Mutating a minibinder against the Thoeris protein ThsB

The target is the Paenibacillus Thoeris protein ThsB, which contains a TIR-like domain: MLPPAKPYKTSLYLSCAWNDRSAFRELVALLQTCRDRGFRFDTFLLPEDHPAAGADNERSLYEAVRGKMKYCQAVLIPADAPSAYSRWINKEIIAATSEMNKPLIAVRPPDSGEPSLIVKQNADRIVGWDAEAIVQAILELSAP

The starting design is a 73-residue minibinder: MTAEEAAEELERYLARLRAGEILDAAEVPRVFELLHEFFRGLQNVPDEAEADRLFNEHSRTLDELVERLEAQQ

Folding the sequences together gives this model.
């Protein structure tokens, strides 16, 4: 007989594609509305001033992404994440899907257009701007 | 598939896109399969310096490939 599971924080890697969006803070606030269902979480985001952002080789950039992502149970990316941020966003997606097997969950921001090609081809789940749908996807895909 | 074999196929796709070809939608999943095979293959390169060389040699070209595919939509 196993003891009841303790509520643990779920560590979430937030893609750099959330940077400079008001939606970033709205995303965190949205997730916190599920606290009464026991959803506890931490967020991880690479800051723009990380040394690898100016790195002179692509391996350093990839290692910086991996170094943060390894502590996370799921990766959240905006569904309309543009391919034009390819140095970071492509590396985040490849690290999650090809190397670390982390769930990649795409969240459609309010009033966003079509999901981008890289998201459509790589996301394990695409969900709307809905706290319960997002948390459900996180819990289902990050479950052991 | 080795990382070099995957990279060679990806370079051929990029050459087609650089020449102005629009890939059939049915080919797009293959491109992403090759991207995954490239990174999976890098894990099998025992010399870390060689793995770093392959990664650095191809990563920007592969980013261009994805960007061009996105633009054709």
């Amino acid at each position: 007989m196993l003891p009841p599971a303790k509520p643990y924080k779920t560590s979430l890697y937030l893609s750099c594609a959330w940077n400079d969006r008001s939606a970033f803070r709205e995303l965190v606030a949205l997730l916190q509305t599920c606290r009464d269902r026991g959803f506890r979480f931490d967020t991880f985001l690479l800051p723009e001033d990380h040394p690898a952002a100016g790195a002179d080789n692509e391996r350093s950039l990839y290692e910086a992404v991996r170094g943060k992502m390894k502590y996370c149970q799921a990766v959240l990316i905006p569904a309309d994440a543009p391919s034009a941020y390819s140095r970071w966003i492509n590396k985040e997606i490849i690290a999650a899907t090809s190397e670390m097997n982390k769930p990649l969950i795409a969240v459609r921001p309010p009033d966003s257009g079509e999901p981008s090609l890289i998201v459509k081809q790589n996301a394990d789940r695409i969900v709307g701007w809905d706290a319960e749908a997002i948390v459900q996807a996180i819990l289902e895909l990050s479950a052991p | 598939m080795t990382a070099e074999e995957a990279a060679e196929e990806l370079e051929r796709y990029l050459a087609r896109l650089r020449a102005g070809e629009i890939l059939d939608a049915a080919e797009v999943p293959r491109v992403f399969e090759l991207l995954h095979e490239f990174f999976r293959g890098l894990q099998n390169v025992p010399d870390e310096a060689e793995a770093d060389r392959l990664f650095n040699e191809h990563s920007r070209t592969l980013d261009e490939l994805v960007e061009r595919l996105e633009a054709q939509q």

The site is mostly helical. The target's Glu58, Arg59 and Tyr62 form one side, Asn90 through Glu99 cross the middle, and Ser116 through Asn122, including the hydrophobic Leu117 and Ile118, form the other side. The binder lays helices 2 and 3 across this surface. All structures and binding effects here are computed, not measured.

The first candidate changes glutamate 70 to threonine on helix 3. The glutamate rests against the target's Ser83, Ser116 and Leu117 and hydrogen-bonds to the Leu117 backbone. From what the model says, the mutation likely diminishes binding. No reliable pose emerges, but threonine may be too short to reach that backbone.

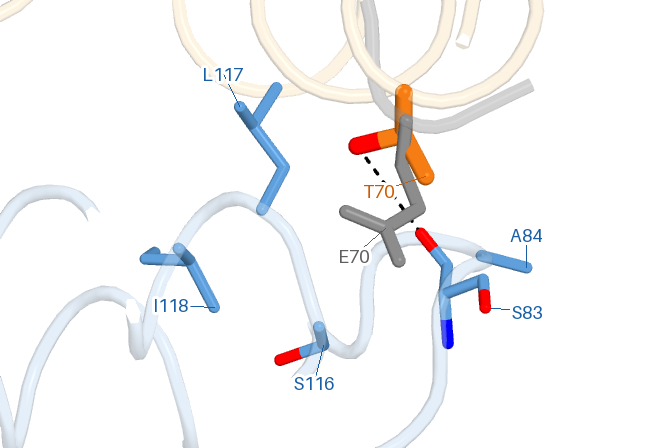
Glutamate 70 (gray) to threonine (orange), with the target's Ser83, Ser116 and Leu117 in blue. Dashes in these pictures mark polar contacts in a single prediction; the description keeps to bonds found in a majority of the models.

Next comes glutamate 70 to phenylalanine, offering the same patch an aromatic ring. With this mutation, the hold on the target should weaken. The pose is uncertain, though a phenyl ring cannot replace the hydrogen bond.

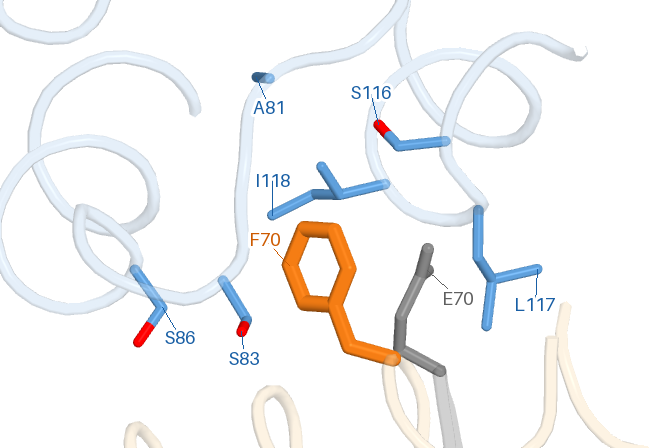
Glutamate 70 to phenylalanine, near the target's Ser83, Leu117 and Ile118.

Glutamate 70 to arginine reverses the charge there. Compared with the current lead, still the starting design, this candidate shows a predicted loss of affinity. It cannot be placed confidently; plausibly the target backbone needs a hydrogen-bond acceptor, and arginine is a donor.

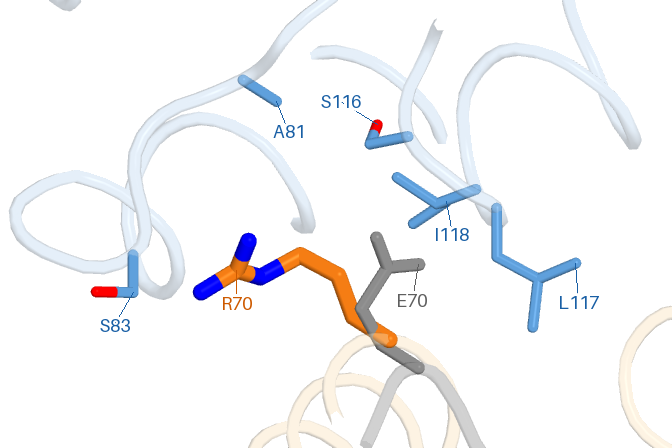
Glutamate 70 to arginine, near the target's Ser116, Leu117 and Ile118.

Valine 66 to isoleucine enlarges a helix 3 residue lying against the target's Ile118. The model suggests little effect on binding, so valine stays. Isoleucine keeps Ile118 and adds the target's Asn90, while binder Glu70 leaves the target's Ser83, perhaps an even trade.

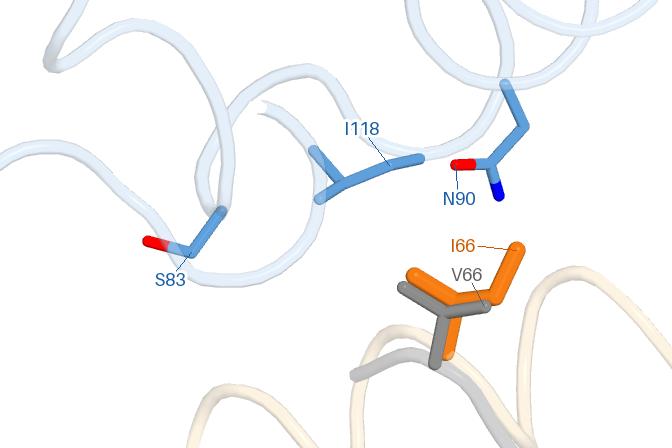
Valine 66 to isoleucine, with the target's Ser83, Asn90 and Ile118.

Another helix 3 candidate combines aspartate 52 to leucine, phenylalanine 55 to methionine and leucine 69 to phenylalanine. On the target, the aspartate pairs with Arg59, the phenylalanine contacts Glu58, Arg59, Tyr62 and Lys91, and the leucine grazes Leu117. Binding is expected to weaken sharply. There is no trustworthy pose, and although losing a salt bridge and a ring could be costly, the effects cannot be separated.

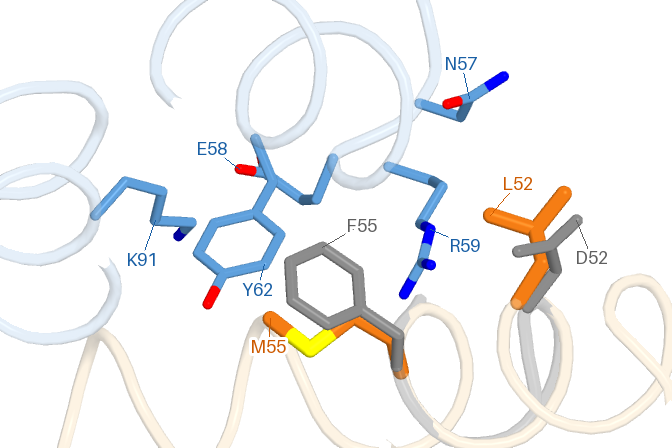
Phenylalanine 55 to methionine and aspartate 52 to leucine, laid onto the earlier pose beside the target's Glu58, Arg59 and Tyr62.

Arginine 60 to leucine removes a helix 3 charge that pairs with the target's Glu58 but also sits near its Arg87. Against the current lead, predicted affinity is about unchanged, and arginine stays. Leucine only brushes those residues. Relief of repulsion may offset the lost salt bridge, though hydrogen bonds elsewhere also rearrange.

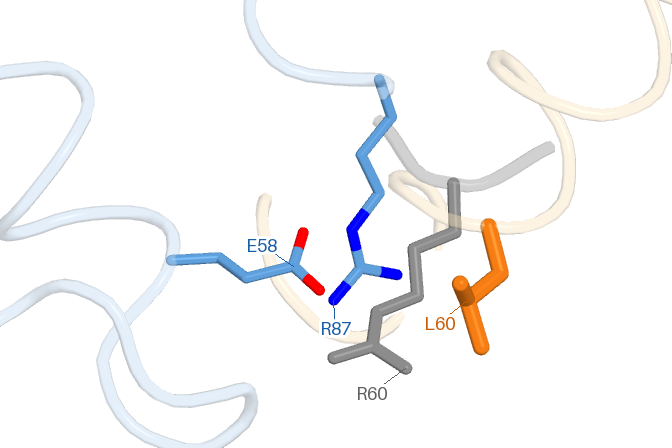
Arginine 60 to leucine, with the target's Glu58 and Arg87.

Aspartate 52 to arginine, asparagine 56 to leucine and glutamate 70 to glutamine come together. The old residues bond, respectively, to the target's Arg59 side chain, its Glu58 and Arg59 backbone, and its Leu117 backbone. By the model's account, the combination likely reduces binding. Without a dependable pose, repulsion from Arg59 and lost hydrogen bonds are only suspects.

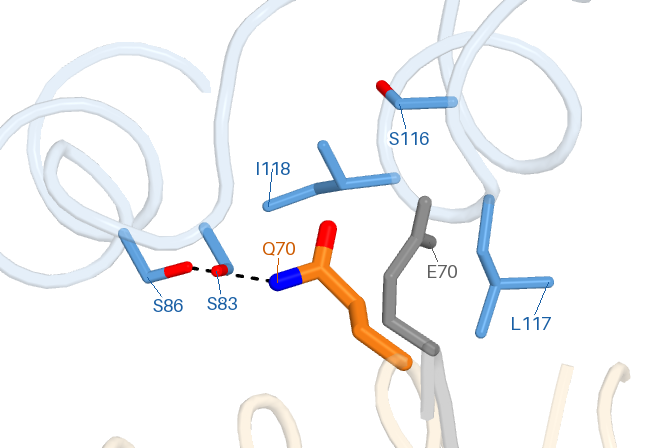
Glutamate 70 to glutamine, near the target's Ser83, Ser116 and Leu117.

Serine 59 to arginine replaces a small helix 3 residue tucked against the target's Glu58. With it, the interaction is expected to weaken. Despite their opposite charges, the arginine hardly meets Glu58. The binder shifts, its Asp52 loses the salt bridge, and its Phe55 leaves the target's Arg59 and Tyr62. There is probably too little room.

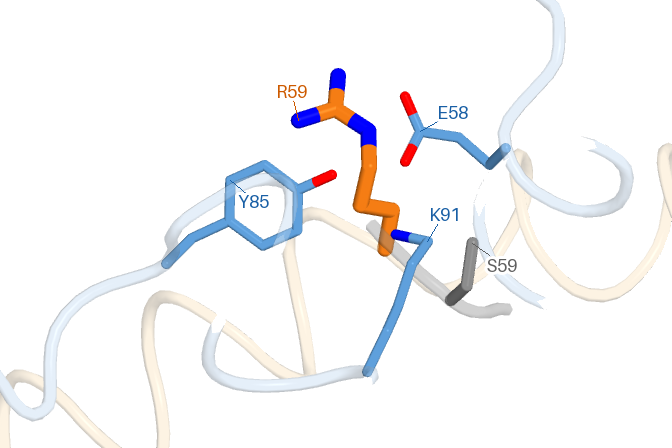
Serine 59 to arginine, with the target's Glu58, Tyr85 and Lys91.

On helix 2, glutamine 43 to isoleucine alters a residue skimming the target's Ser98 and Glu99. Computed affinity is about level with the current lead, which stands. Isoleucine reaches the target's Tyr62, but binder Asn56 and Asp63 each lose a hydrogen bond, possibly cancelling the benefit.

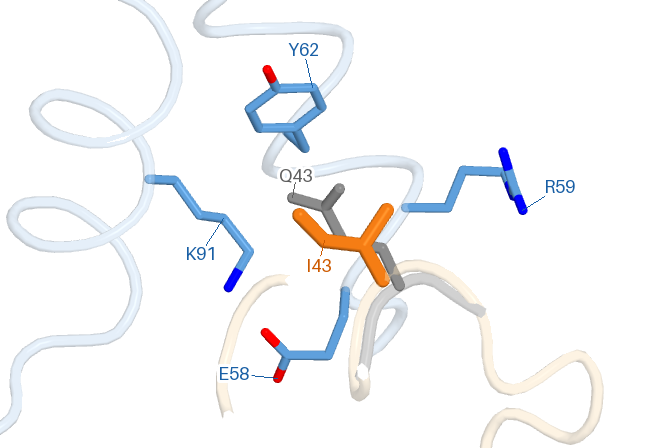
Glutamine 43 to isoleucine, with the old binder laid onto the new pose near the target's Arg59 and Tyr62.

The next candidate carries aspartate 52 to asparagine, phenylalanine 55 to aspartate and glutamate 70 to leucine. The first two old residues engage the target's Arg59 side, the third its Leu117 side. The model indicates that binding likely falls steeply. It finds no convincing pose, perhaps because both ends of helix 3 lose their grip at once.

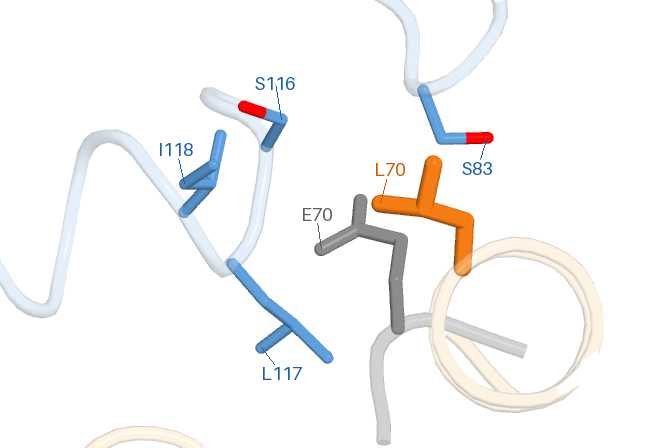
Glutamate 70 to leucine, near the target's Ser116, Leu117 and Ile118.

Histidine 58 to phenylalanine changes a helix 3 residue with no consistent target contact. Binding is predicted to strengthen greatly, and this becomes the current lead. The new ring makes no steady contact either. Binder Leu62 gains the target's Asn90, while binder Arg60 and Asp63 lose their salt bridges. These contacts do not explain the gain; better packing between the binder's own helices is one possibility.

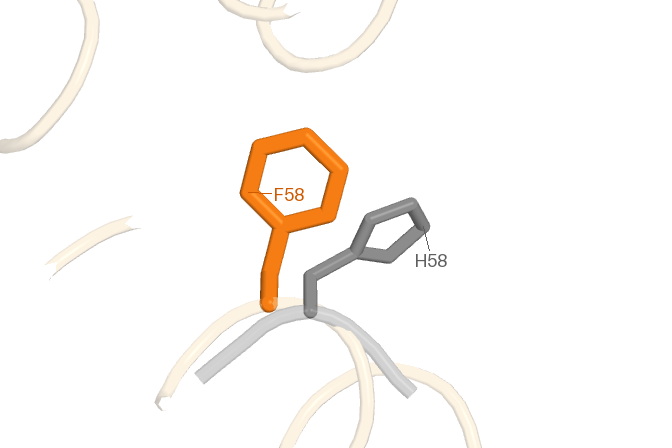
Histidine 58 to phenylalanine, with no target residue close enough to draw.

On that background come leucine 35 to methionine in helix 2, with alanine 51 to lysine and leucine 62 to phenylalanine in helix 3. Leu35 has no steady partner, Ala51 grazes the target's Arg59, and Leu62 meets its Asn90. The candidate shows a predicted gain in affinity over the current lead, and all three mutations are kept. Met35 now touches the target's Ile94, and Phe62 spans its Asn90, Ile94 and Ile118. Lys51 lies against the target's Arg59 despite their like charges. Covering the hydrophobic centre seems the likeliest benefit, but no single mutation can take the credit.

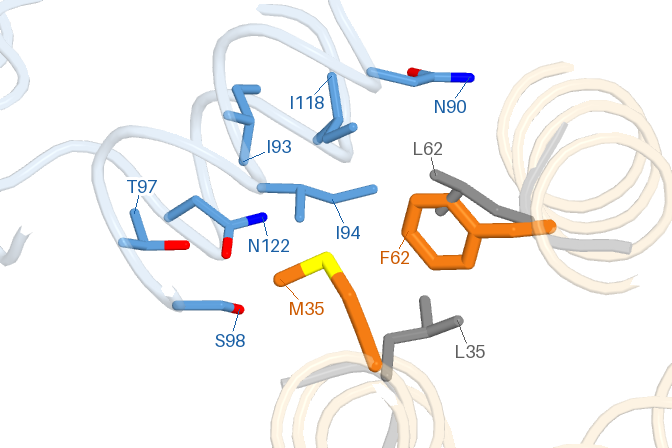
Leucine 62 to phenylalanine and leucine 35 to methionine, around the target's Asn90, Ile94 and Ile118.

Phenylalanine 32 to tyrosine, on helix 2, joins leucine 69 to isoleucine and glutamate 70 to asparagine. On the target, the ring contacts Ile118 and Gln121, the leucine contacts Leu117, and the glutamate now bonds to the backbone of both Leu117 and Ile118. According to the model, binding likely suffers badly. Tyr32 adds the target's Asn122, but Ile69 and Asn70 make only glancing contact. The missing backbone bonds may contribute, though this candidate does not isolate them.

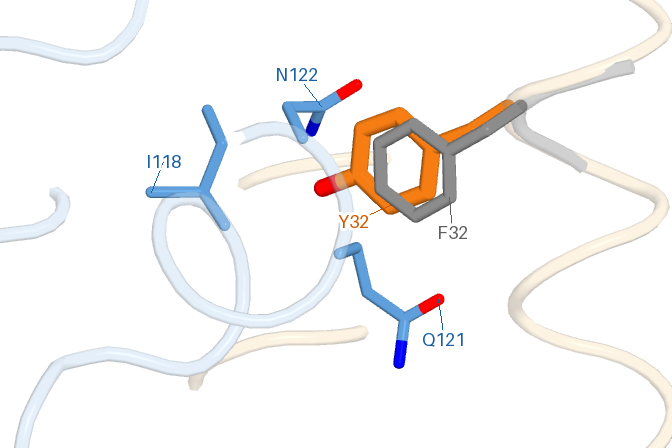
Phenylalanine 32 to tyrosine, with the target's Ile118, Gln121 and Asn122.

Glutamate 70 to aspartate keeps the charge facing that backbone while shortening the side chain by one carbon. The modelled interaction should weaken. Aspartate still bonds to the target's Leu117 backbone but loses the Ile118 bond and the packing against Leu117, suggesting that reach matters as well as charge.

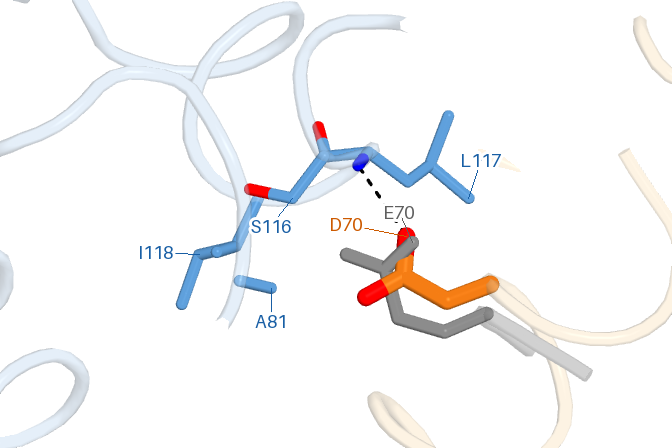
Glutamate 70 to aspartate, with the target's Ser116, Leu117 and Ile118.

Phenylalanine 39 to glutamine replaces a helix 2 ring resting on the target's Tyr62, Ser98 and Glu99. Predicted affinity rises above that of the current lead, and the mutation is carried forward. Glutamine hydrogen-bonds to the target's Tyr62 and lies against its Ile94 and Ser98. An amide probably suits these partly polar surroundings better than a ring.

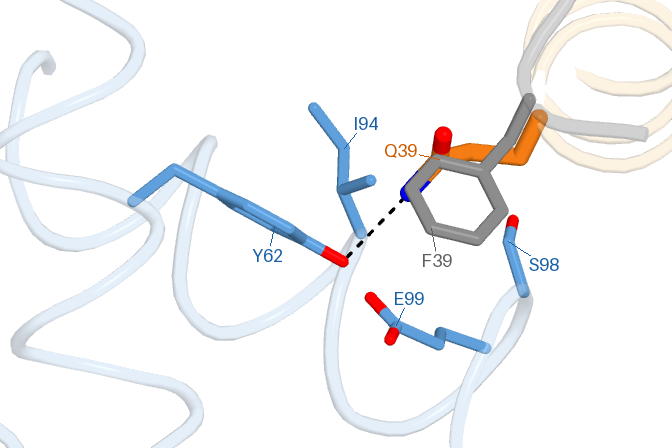
Phenylalanine 39 to glutamine, among the target's Tyr62, Ile94, Ser98 and Glu99.

One helical turn away, histidine 36 to glutamine changes a residue that touches the target's Thr97 and hydrogen-bonds to its Ser98. The model says binding is likely unaffected, so histidine stays. Glutamine bonds to Thr97 and touches Ser98, apparently an equivalent arrangement.

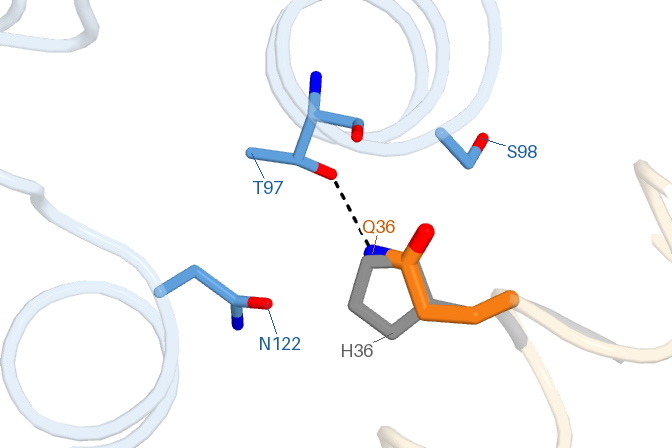
Histidine 36 to glutamine, with the target's Thr97, Ser98 and Asn122.

Valine 28 to proline alters a helix 2 contact with the target's Leu117 and Gln121. Binding is expected to persist about unchanged, and valine stays. Proline keeps only Leu117, so this position's contact with Gln121 may count for little.

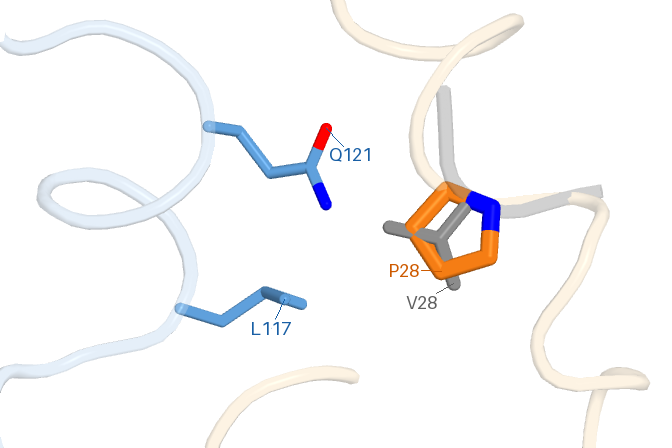
Valine 28 to proline, with the target's Leu117 and Gln121.

Glutamine 73 to arginine changes the binder's terminal residue, which leans on the target's Leu117. Predicted affinity roughly matches the current lead, which is retained. Arginine keeps that contact and bonds to the target's Pro115 backbone, but approaches its Lys120, where repulsion may offset the new bond.

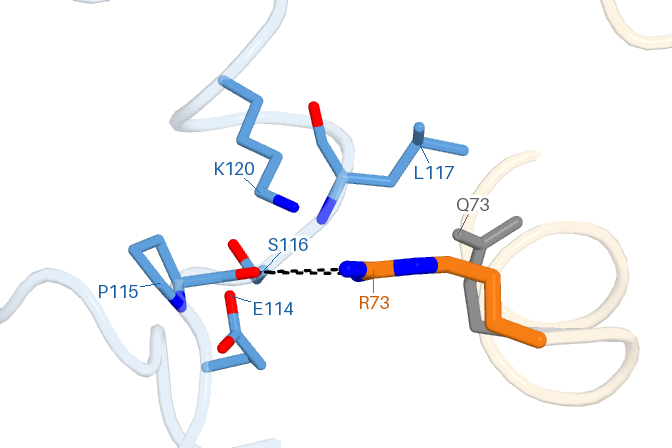
Glutamine 73 to arginine, with the target's Pro115, Leu117 and Lys120.

The best design carries Met35, Gln39, Lys51, Phe58 and Phe62, has a confidently modelled interface, and is predicted to bind far better than the start: MTAEEAAEELERYLARLRAGEILDAAEVPRVFELMHEFQRGLQNVPDEAEKDRLFNEFSRTFDELVERLEAQQ

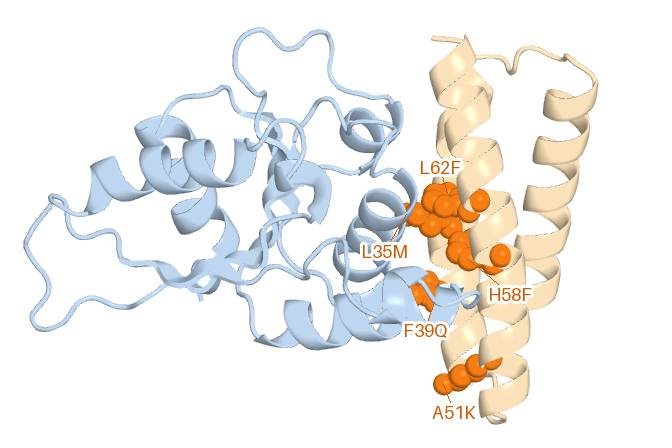
The final complex, with the target pale blue, the binder pale orange and the mutated side chains as orange spheres.

The predictions favor a hydrophobic centre with polar anchors on either side. Phenylalanine at binder position 58 gives the largest gain, and in the final design it joins Met35 and Phe62 over the target's Ile94. Binder Val28, Phe32, Val66 and Leu69 cover the target's Leu117 and Ile118. Position 70 favors glutamate, long enough to bond to the backbone of both, and position 39 favors glutamine facing the target's Tyr62. Position 36 accepts either histidine or glutamine as a hydrogen-bonding partner.

Around the target's Glu58 and Arg59, the predictions favor keeping the binder's acidic Asp52, aromatic Phe55 and polar Asn56, although these change only in combinations. They argue against replacing Glu70 or putting bulky arginine at binder position 59, and show little to gain from the mutations tried at 28, 43, 60, 66 and 73.